Biochemist: The target is a DUF6894 domain-containing protein from Methylobacterium.

Target sequence: MRSRRLSIGAVMPRYFFHVFDSDACHDHEGKELPNWQAAQVVAILHMGTILQNNAAEISVGDDWHMDVMNETGILLFRLDFSIVRSAILDQISNKYIYLDSNNKDL

Starting nanobody: EVQLVESGGGLVQPGGSLRLSCAASGRTISDYDMAWFRQAPGQEREFVAGIMAFFSYPLYADSVRGRFTNSRDNSKNTLYLQMNSLRAEDTAVYYCAAGDPDLYANIYSASYFDYWGQGTLVTVSS

This is the structural model for those sequences.
């Protein structure tokens, strides 16, 4: 008996790209893509675009992630971005905190 | 071919708000990279906000981030720009633009976009 797997690939799956920074940005539209590998490429490009657009607003210690889900709400994979502070950066920041109390761009 | 018609421009005082609409016809806006550009007298068109066809996360010029909200309503085939805390520097003709989707596109460049509305004038003045 041949499996009914021969009928797979007739329908383009839809993938959802949810962004979590300081807030949740849920993707209610989704996009039809041929497979999860294509969704991974789209997710990487999305993350790159978001990071580029928000580069001036991202601070050391901020964490961002993107959840890629299928039509049934199953998480397929997650992309994480973080900036990890080094010990030397902590020493420099503590030394100059008084001088730069109003500047949040550091 | 997609056709774009902007509306909602007008005269408003500093600190005020306006909501621009870009009604699309002919094609579904979710199939296009969509953007708002603006042009002040004697200036080149500059990027204001955009939404790429492949994802719903809106993009903003630094000068408007936190004050403007770009959104699309696929049921009305309409792109919106909610403009709050308006300043004199926001005075310009605002254009809606659409481009064929390209994951690698420079959405910040007006030259990328092939389809444009006629523009709607926003004047921020006392």
């Amino acid at each position: 008996m041949r499996s009914r797997r021969l009928s797979i690939g007739a329908v383009m799956p839809r993938y959802f790209f949810h962004v979590f920074d300081s807030d949740a940005c849920h993707d209610h539209e989704g996009k039809e893509l041929p497979n999860w590998q294509a969704a991974q490429v789209v997710a990487i490009l999305h993350m790159g675009t978001i990071l580029q657009n928000n580069a001036a607003e991202i601070s050391v210690g901020d964490d961002w992630h993107m959840d890629v889900m299928n039509e049934t709400g199953i998480l397929l994979f997650r992309l994480d971005f973080s900036i990890v502070r080094s010990a030397i950066l902590d020493q420099i920041s503590n030394k100059y905190i008084y001088l730069d109390s109003n500047n949040k761009d550091l | 071919e997609v056709q774009l018609v902007e509306s909602g421009g007008g005269l408003v005082q500093p600190g005020g708000s306006l909501r621009l609409s870009c009604a699309a016809s002919g094609r579904t806006i979710s199939d296009y990279d969509m953007a708002w550009f603006r042009q002040a007298p004697g200036q080149e068109r500059e990027f204001v906000a955009g939404i790429m066809a492949f994802f719903s996360y809106p993009l903003y010029a630094d000068s408007v981030r936190g004050r403007f909200t770009n959104s699309r309503d696929n049921s009305k085939n309409t792109l919106y720009l909610q403009m709050n805390s308006l300043r004199a520097e926001d005075t310009a003709v605002y254009y809606c633009a659409a481009g064929d989707p390209d994951l690698y596109a420079n959405i910040y460049s007006a030259s990328y976009f092939d389809y444009w509305g006629q523009g709607t004038l926003v004047t921020v003045s006392s």

Structural biologist: All structures and effects on binding here are computational predictions, not measurements.

Biochemist: With each chain numbered sequentially, the first round swaps the nanobody's Met52 to Asn, in CDR2. What happens?

Structural biologist: It comes out behind in the prediction. Met52 only grazes the target's Thr49, yet with Asn the nanobody has no reliable placement. The shorter side chain may lack the necessary reach, though so faint a contact explains little. The starting design remains the template, the best so far, on which the next swap is made.

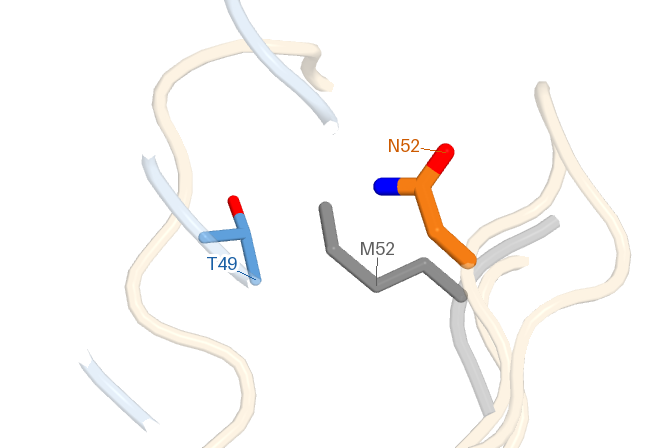
Met52 to Asn beside target Thr49, with the old side chain gray, the new one orange and target residues blue. In every panel, a dashed line is a polar contact in that particular model; the text follows the consensus of the predictions, so the two can differ.

Biochemist: What about Phe55 to Ala in CDR2, with Tyr104 to Leu in CDR3?

Structural biologist: That is a large predicted loss. In the template, Phe55 rests against the target's His46 and Thr49, and Tyr104 against its Leu45, all on one helix. The variant's binding mode is uncertain. Removing two rings probably strips away useful packing, but their shares can't be separated.

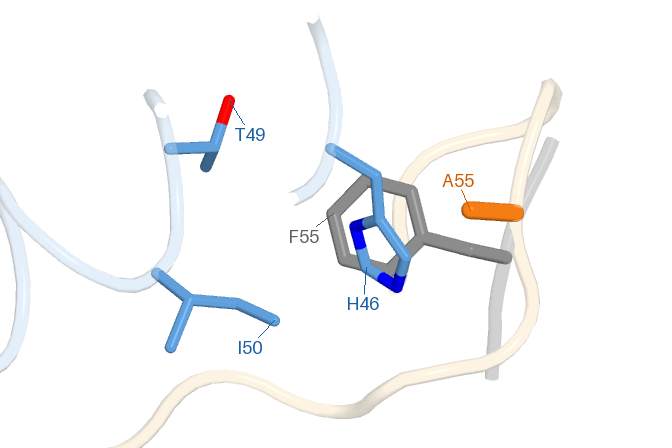
Phe55 to Ala, with target His46, Thr49 and Ile50.

Biochemist: And Phe54 to Leu in CDR2, with Leu103 to Phe in CDR3?

Structural biologist: The pair ranks lower than the template. Phe54 originally lies against the target's Lys31, and Leu103 against its Leu45, while the new contacts can't be assigned. Both positions stay hydrophobic, which suggests that shape matters at one or both.

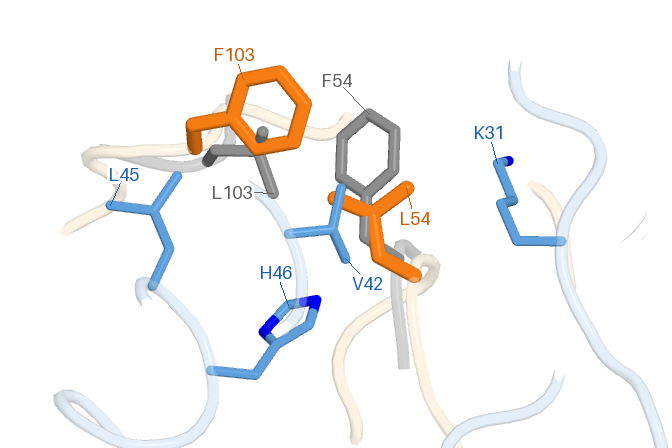
Phe54 to Leu and Leu103 to Phe, with target Lys31, Val42, Leu45 and His46.

Biochemist: How does Leu103 to Asp fare alongside Tyr104 to Phe?

Structural biologist: It is predicted to impair binding greatly. Both original residues touch the target's Leu45, and no convincing complex forms without them. A carboxylate beside that hydrophobic side chain could be costly, although losing the tyrosine hydroxyl may also contribute.

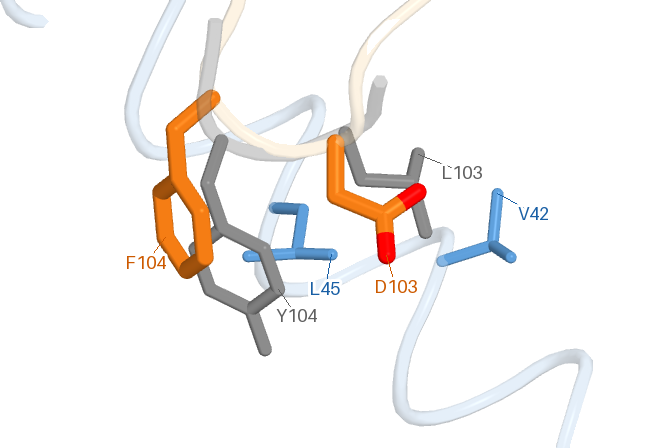
Leu103 to Asp and Tyr104 to Phe, with target Val42 and Leu45.

Biochemist: What does Tyr104 to Ala do alone?

Structural biologist: It is predicted to be deleterious. The swap removes the ring that meets the target's Leu45 and leaves the docking in doubt. A methyl group presumably can't cover that part of the helix, so Tyr104 stays.

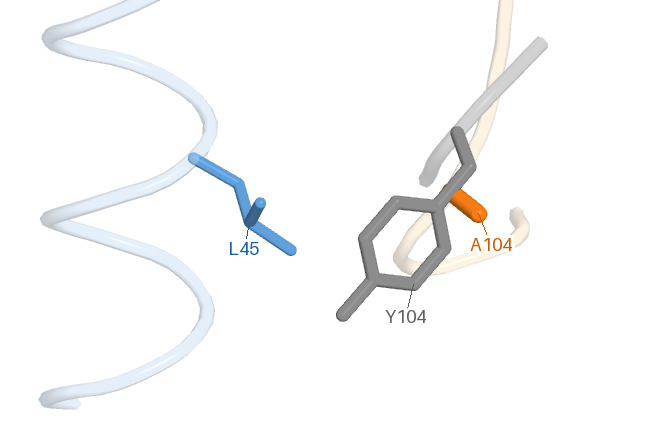
Tyr104 to Ala, with target Leu45.

Biochemist: What about Pro101 to Gln and Tyr108 to Phe, both in CDR3?

Structural biologist: They come out ahead in the prediction, giving a new template. Tyr108 hydrogen-bonds to the target's Asn53, whereas Phe108 lies against its Thr49, Gln52 and Asn53. Pro101 has no consistent contact, and Gln101 just brushes target Lys31. Elsewhere, Met52 settles against the target's His46 and Thr49, and Phe55 reaches its Phe17. Dropping the hydroxyl may let the ring sit closer to the helix, but replacing proline could also relax the loop, so neither swap gets sole credit.

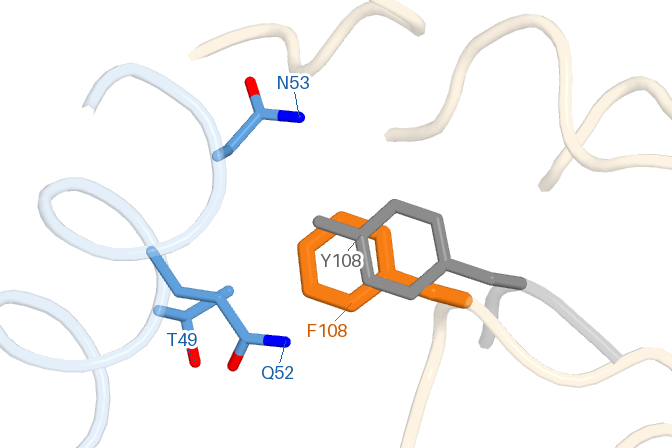
Tyr108 to Phe, with target Thr49, Gln52 and Asn53.

Biochemist: On that template, how does Phe54 to Leu do by itself?

Structural biologist: It ranks lower and isn't kept. Leu54 still touches the target's Lys31, and the nanobody's Ser56 gains a hydrogen bond to target Asp27, but its Arg72 now sits near the like charge of Lys31. That repulsion may count against it, or a flat ring may simply fit the lysine's hydrocarbon stem better than a branched chain does.

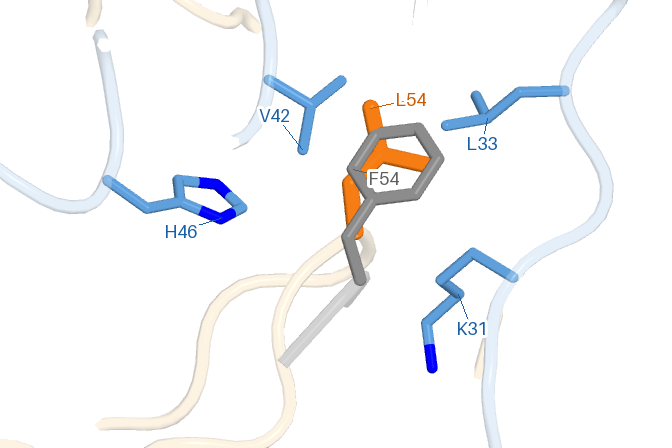
Phe54 to Leu, with target Lys31, Leu33, Val42 and His46.

Biochemist: This round pairs Met52 to Asp with Ala110 to Glu, in CDR3. What is the result?

Structural biologist: The design falls far behind in the prediction. Met52 had been nestled against the target's His46 and Thr49, while Ala110 has no regular partner, and the variant can't be placed with confidence. A short, charged Asp plausibly gives up that packing and resists burial, though Glu110 may share the blame.

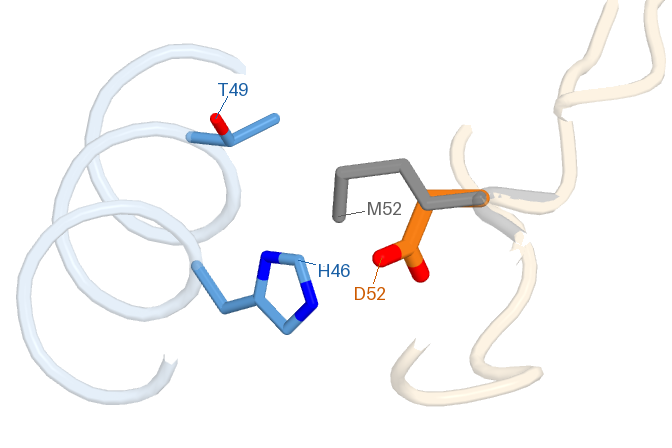
Met52 to Asp, laid onto the template's pose, with target His46 and Thr49.

Biochemist: And Phe55 to Trp, with Asp100 to Glu in CDR3?

Structural biologist: That is a predicted gain, and both swaps enter the template. Phe55 contacts the target's Phe17, Val19, His46 and Ile50. Trp55 trades Val19 for Asp27, keeps the others and hydrogen-bonds to the backbone of Phe17, using an indole NH that phenylalanine lacks. The backbone of the nanobody's Ala53 also gains a hydrogen bond to target Lys31. Neither Asp100 nor Glu100 makes a lasting contact, so tryptophan is the likelier cause, but no variant isolates it.

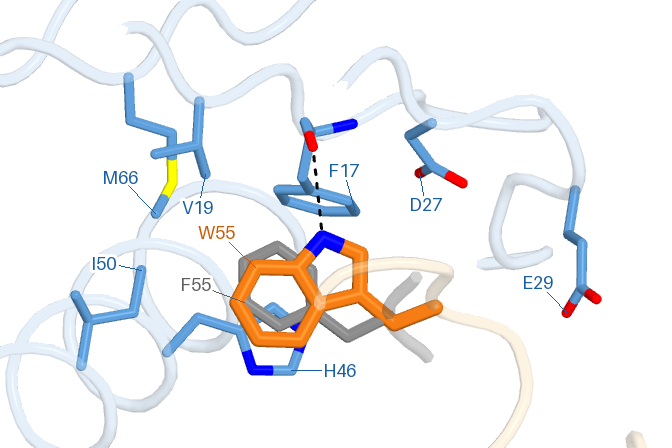
Phe55 to Trp, with target residues including Phe17, Val19, Asp27, His46 and Ile50.

Biochemist: What comes of Tyr104 to Phe with Phe108 to Lys?

Structural biologist: Together they are predicted to be strongly deleterious. The template has Tyr104 on the target's Leu45 and Phe108 across its Thr49, Gln52 and Asn53, but the variant's arrangement is unresolved. A flexible, charged lysine may be a poor substitute for a ring on that uncharged patch. Tyr104 to Phe again has a companion, so its own effect is unknown.

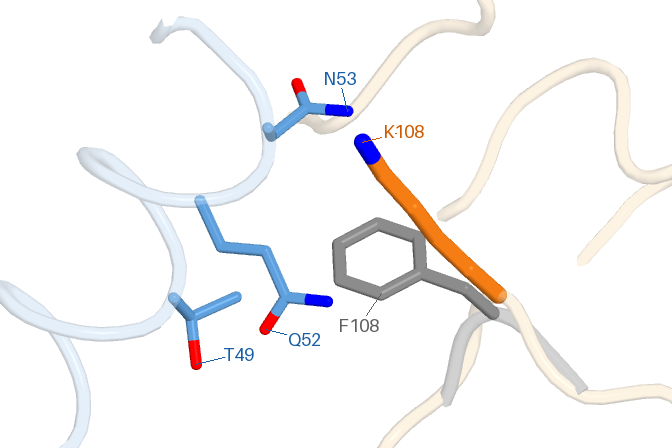
Phe108 to Lys, laid onto the template's pose, with target Thr49, Gln52 and Asn53.

Biochemist: How about Ile29 to Ala in CDR1, with Phe108 to Arg?

Structural biologist: That ranks far lower. The ring against the target's Thr49, Gln52 and Asn53 is gone again, with no trustworthy contacts to replace it, which fits the idea that positive charge is unwelcome at 108. Ile29 doesn't consistently touch the target, but shrinking it could unsettle the nanobody's own loops.

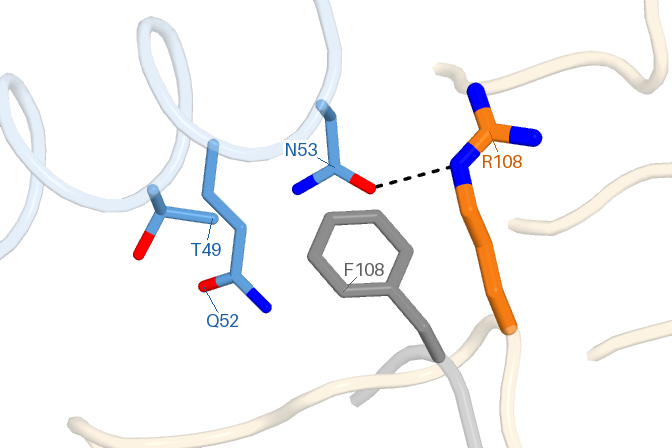
Phe108 to Arg, with target Thr49, Gln52 and Asn53.

Biochemist: What does Met52 to Arg do?

Structural biologist: It is predicted to improve binding and is carried forward. Methionine's packing against the target's His46 and Thr49 gives way to a hydrogen bond from Arg52 to Thr49. The nanobody's Leu103 picks up target His46, while Ala53 loses its backbone bond to target Lys31. Given the Asn and Asp variants, I infer that length matters here: arginine keeps a long, flexible stem and adds a donor at its tip.

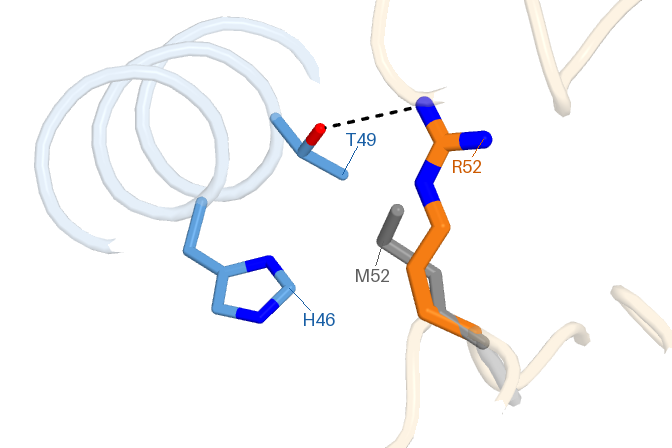
Met52 to Arg, with target His46 and Thr49.

Biochemist: And Phe54 to Leu combined with Phe108 to Leu?

Structural biologist: The prediction puts it far behind. In this template, Phe54 leans on the target's Lys31, and Phe108 on its Gln52 and Asn53. The double leucine variant finds no clear orientation. Leu54 already ranks lower alone on an earlier template, and losing the second ring may add to the damage.

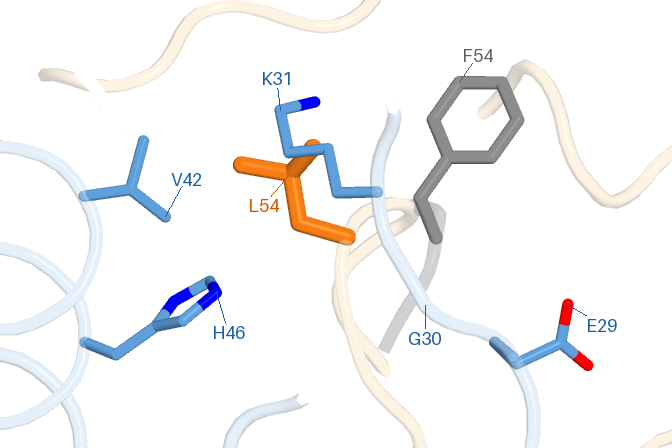
Phe54 to Leu, laid onto the template's pose, with target Glu29, Gly30, Lys31, Val42 and His46.

Biochemist: What about Arg52 to Tyr and Ser56 to Leu, both in CDR2?

Structural biologist: They bring a large predicted loss. Arg52 had hydrogen-bonded to the target's Thr49, while Ser56 had tucked against its Asp27, bonding to that residue and to the backbone of His28 and Glu29. Where the replacements sit is unclear. Leucine is bulkier and has no hydroxyl for that network, and a rigid tyrosine may not follow arginine's path, so either could be responsible.

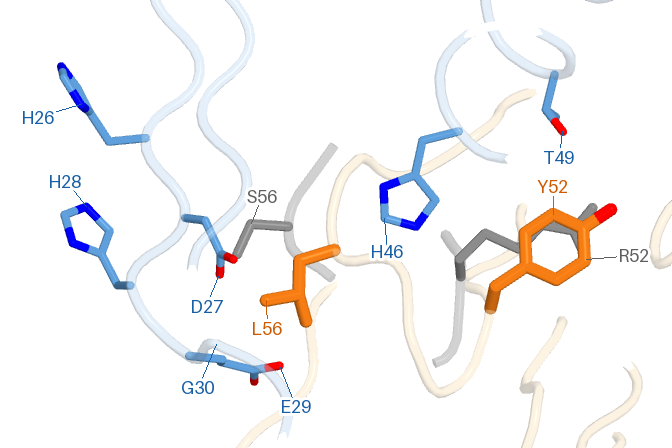
Ser56 to Leu and Arg52 to Tyr, with target residues including Asp27, His28, Glu29 and Thr49.

Biochemist: How do Phe54 to Trp and Tyr57 to Leu fare, in the same loop?

Structural biologist: They are predicted to impair binding severely. Tyr57 normally fits against the target's Val19, Cys25 and Ile50 and hydrogen-bonds to its Asp21 and Asn54. Leucine can't supply those bonds, and tryptophan might be too large where Phe54 meets target Lys31. Without a dependable model of the variant, both explanations are tentative.

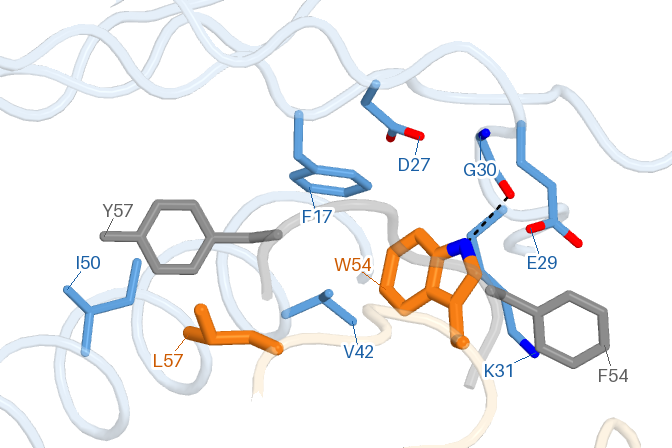
Phe54 to Trp and Tyr57 to Leu, with target residues including Phe17, Asp27, Lys31 and Ile50.

Biochemist: And Phe54 to Tyr with Phe108 to Ser?

Structural biologist: This pair ranks far below the template, and its docking is ambiguous. Serine is probably too small to replace the ring against the target's Gln52 and Asn53. Tyrosine keeps a ring that could meet target Lys31, but the effect of its hydroxyl can't be judged separately.

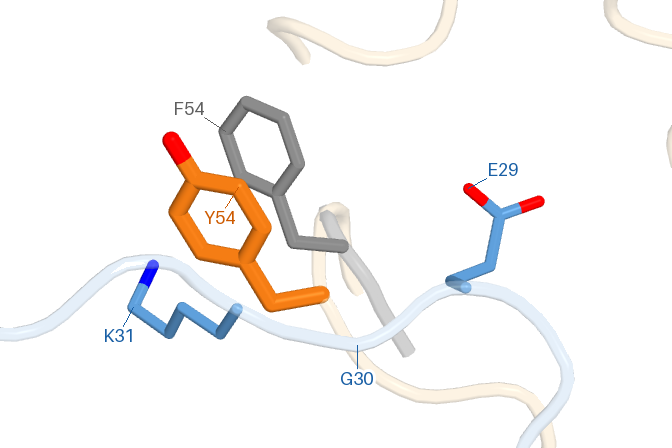
Phe54 to Tyr, laid onto the template's pose, with target Glu29, Gly30 and Lys31.

Biochemist: Which design is best overall?

Structural biologist: The one carrying Met52 to Arg, Phe55 to Trp, Asp100 to Glu, Pro101 to Gln and Tyr108 to Phe. It ranks far higher than the start, with a confidently predicted interface.

Its sequence: EVQLVESGGGLVQPGGSLRLSCAASGRTISDYDMAWFRQAPGQEREFVAGIRAFWSYPLYADSVRGRFTNSRDNSKNTLYLQMNSLRAEDTAVYYCAAGEQDLYANIFSASYFDYWGQGTLVTVSS

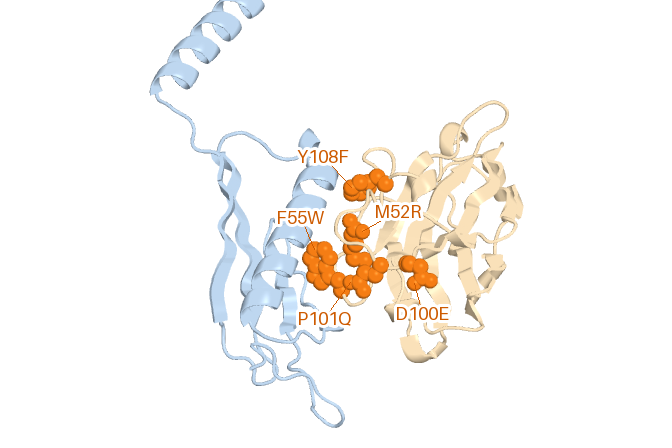
The whole final complex, with the target pale blue, the nanobody pale orange and side chains that differ from the start as orange spheres.

Biochemist: So what does this target want from a binder?

Structural biologist: The predictions favor a CDR2 that combines aromatic packing with hydrogen bonds. That means a long donor at 52 for target Thr49, phenylalanine at 54 against Lys31, and tryptophan at 55 bridging the target's Phe17 strand and its helix. A small polar Ser56 fits the target's Asp27 loop, and Tyr57 uses both ring and hydroxyl.

In CDR3, they favor hydrophobic cover for the target's helix: Leu103 on Val42, Leu45 and His46, Tyr104 on Leu45, and Phe108 on Gln52 and Asn53. Gln101 adds a hydrogen bond to target Lys31. The framework, which no swap probes, supplies polar contacts, with Tyr60 and Arg65 bonding to target Asn53, and Arg72 and Asn74 engaging target Glu29.

The predictions argue against short polar residues at 52, leucine at 54 and alanine at 104. With less certainty, because those swaps come in pairs, they also discourage charge at 103 or 108, bulk at 56, and removing the rings at 55, 57 or 108.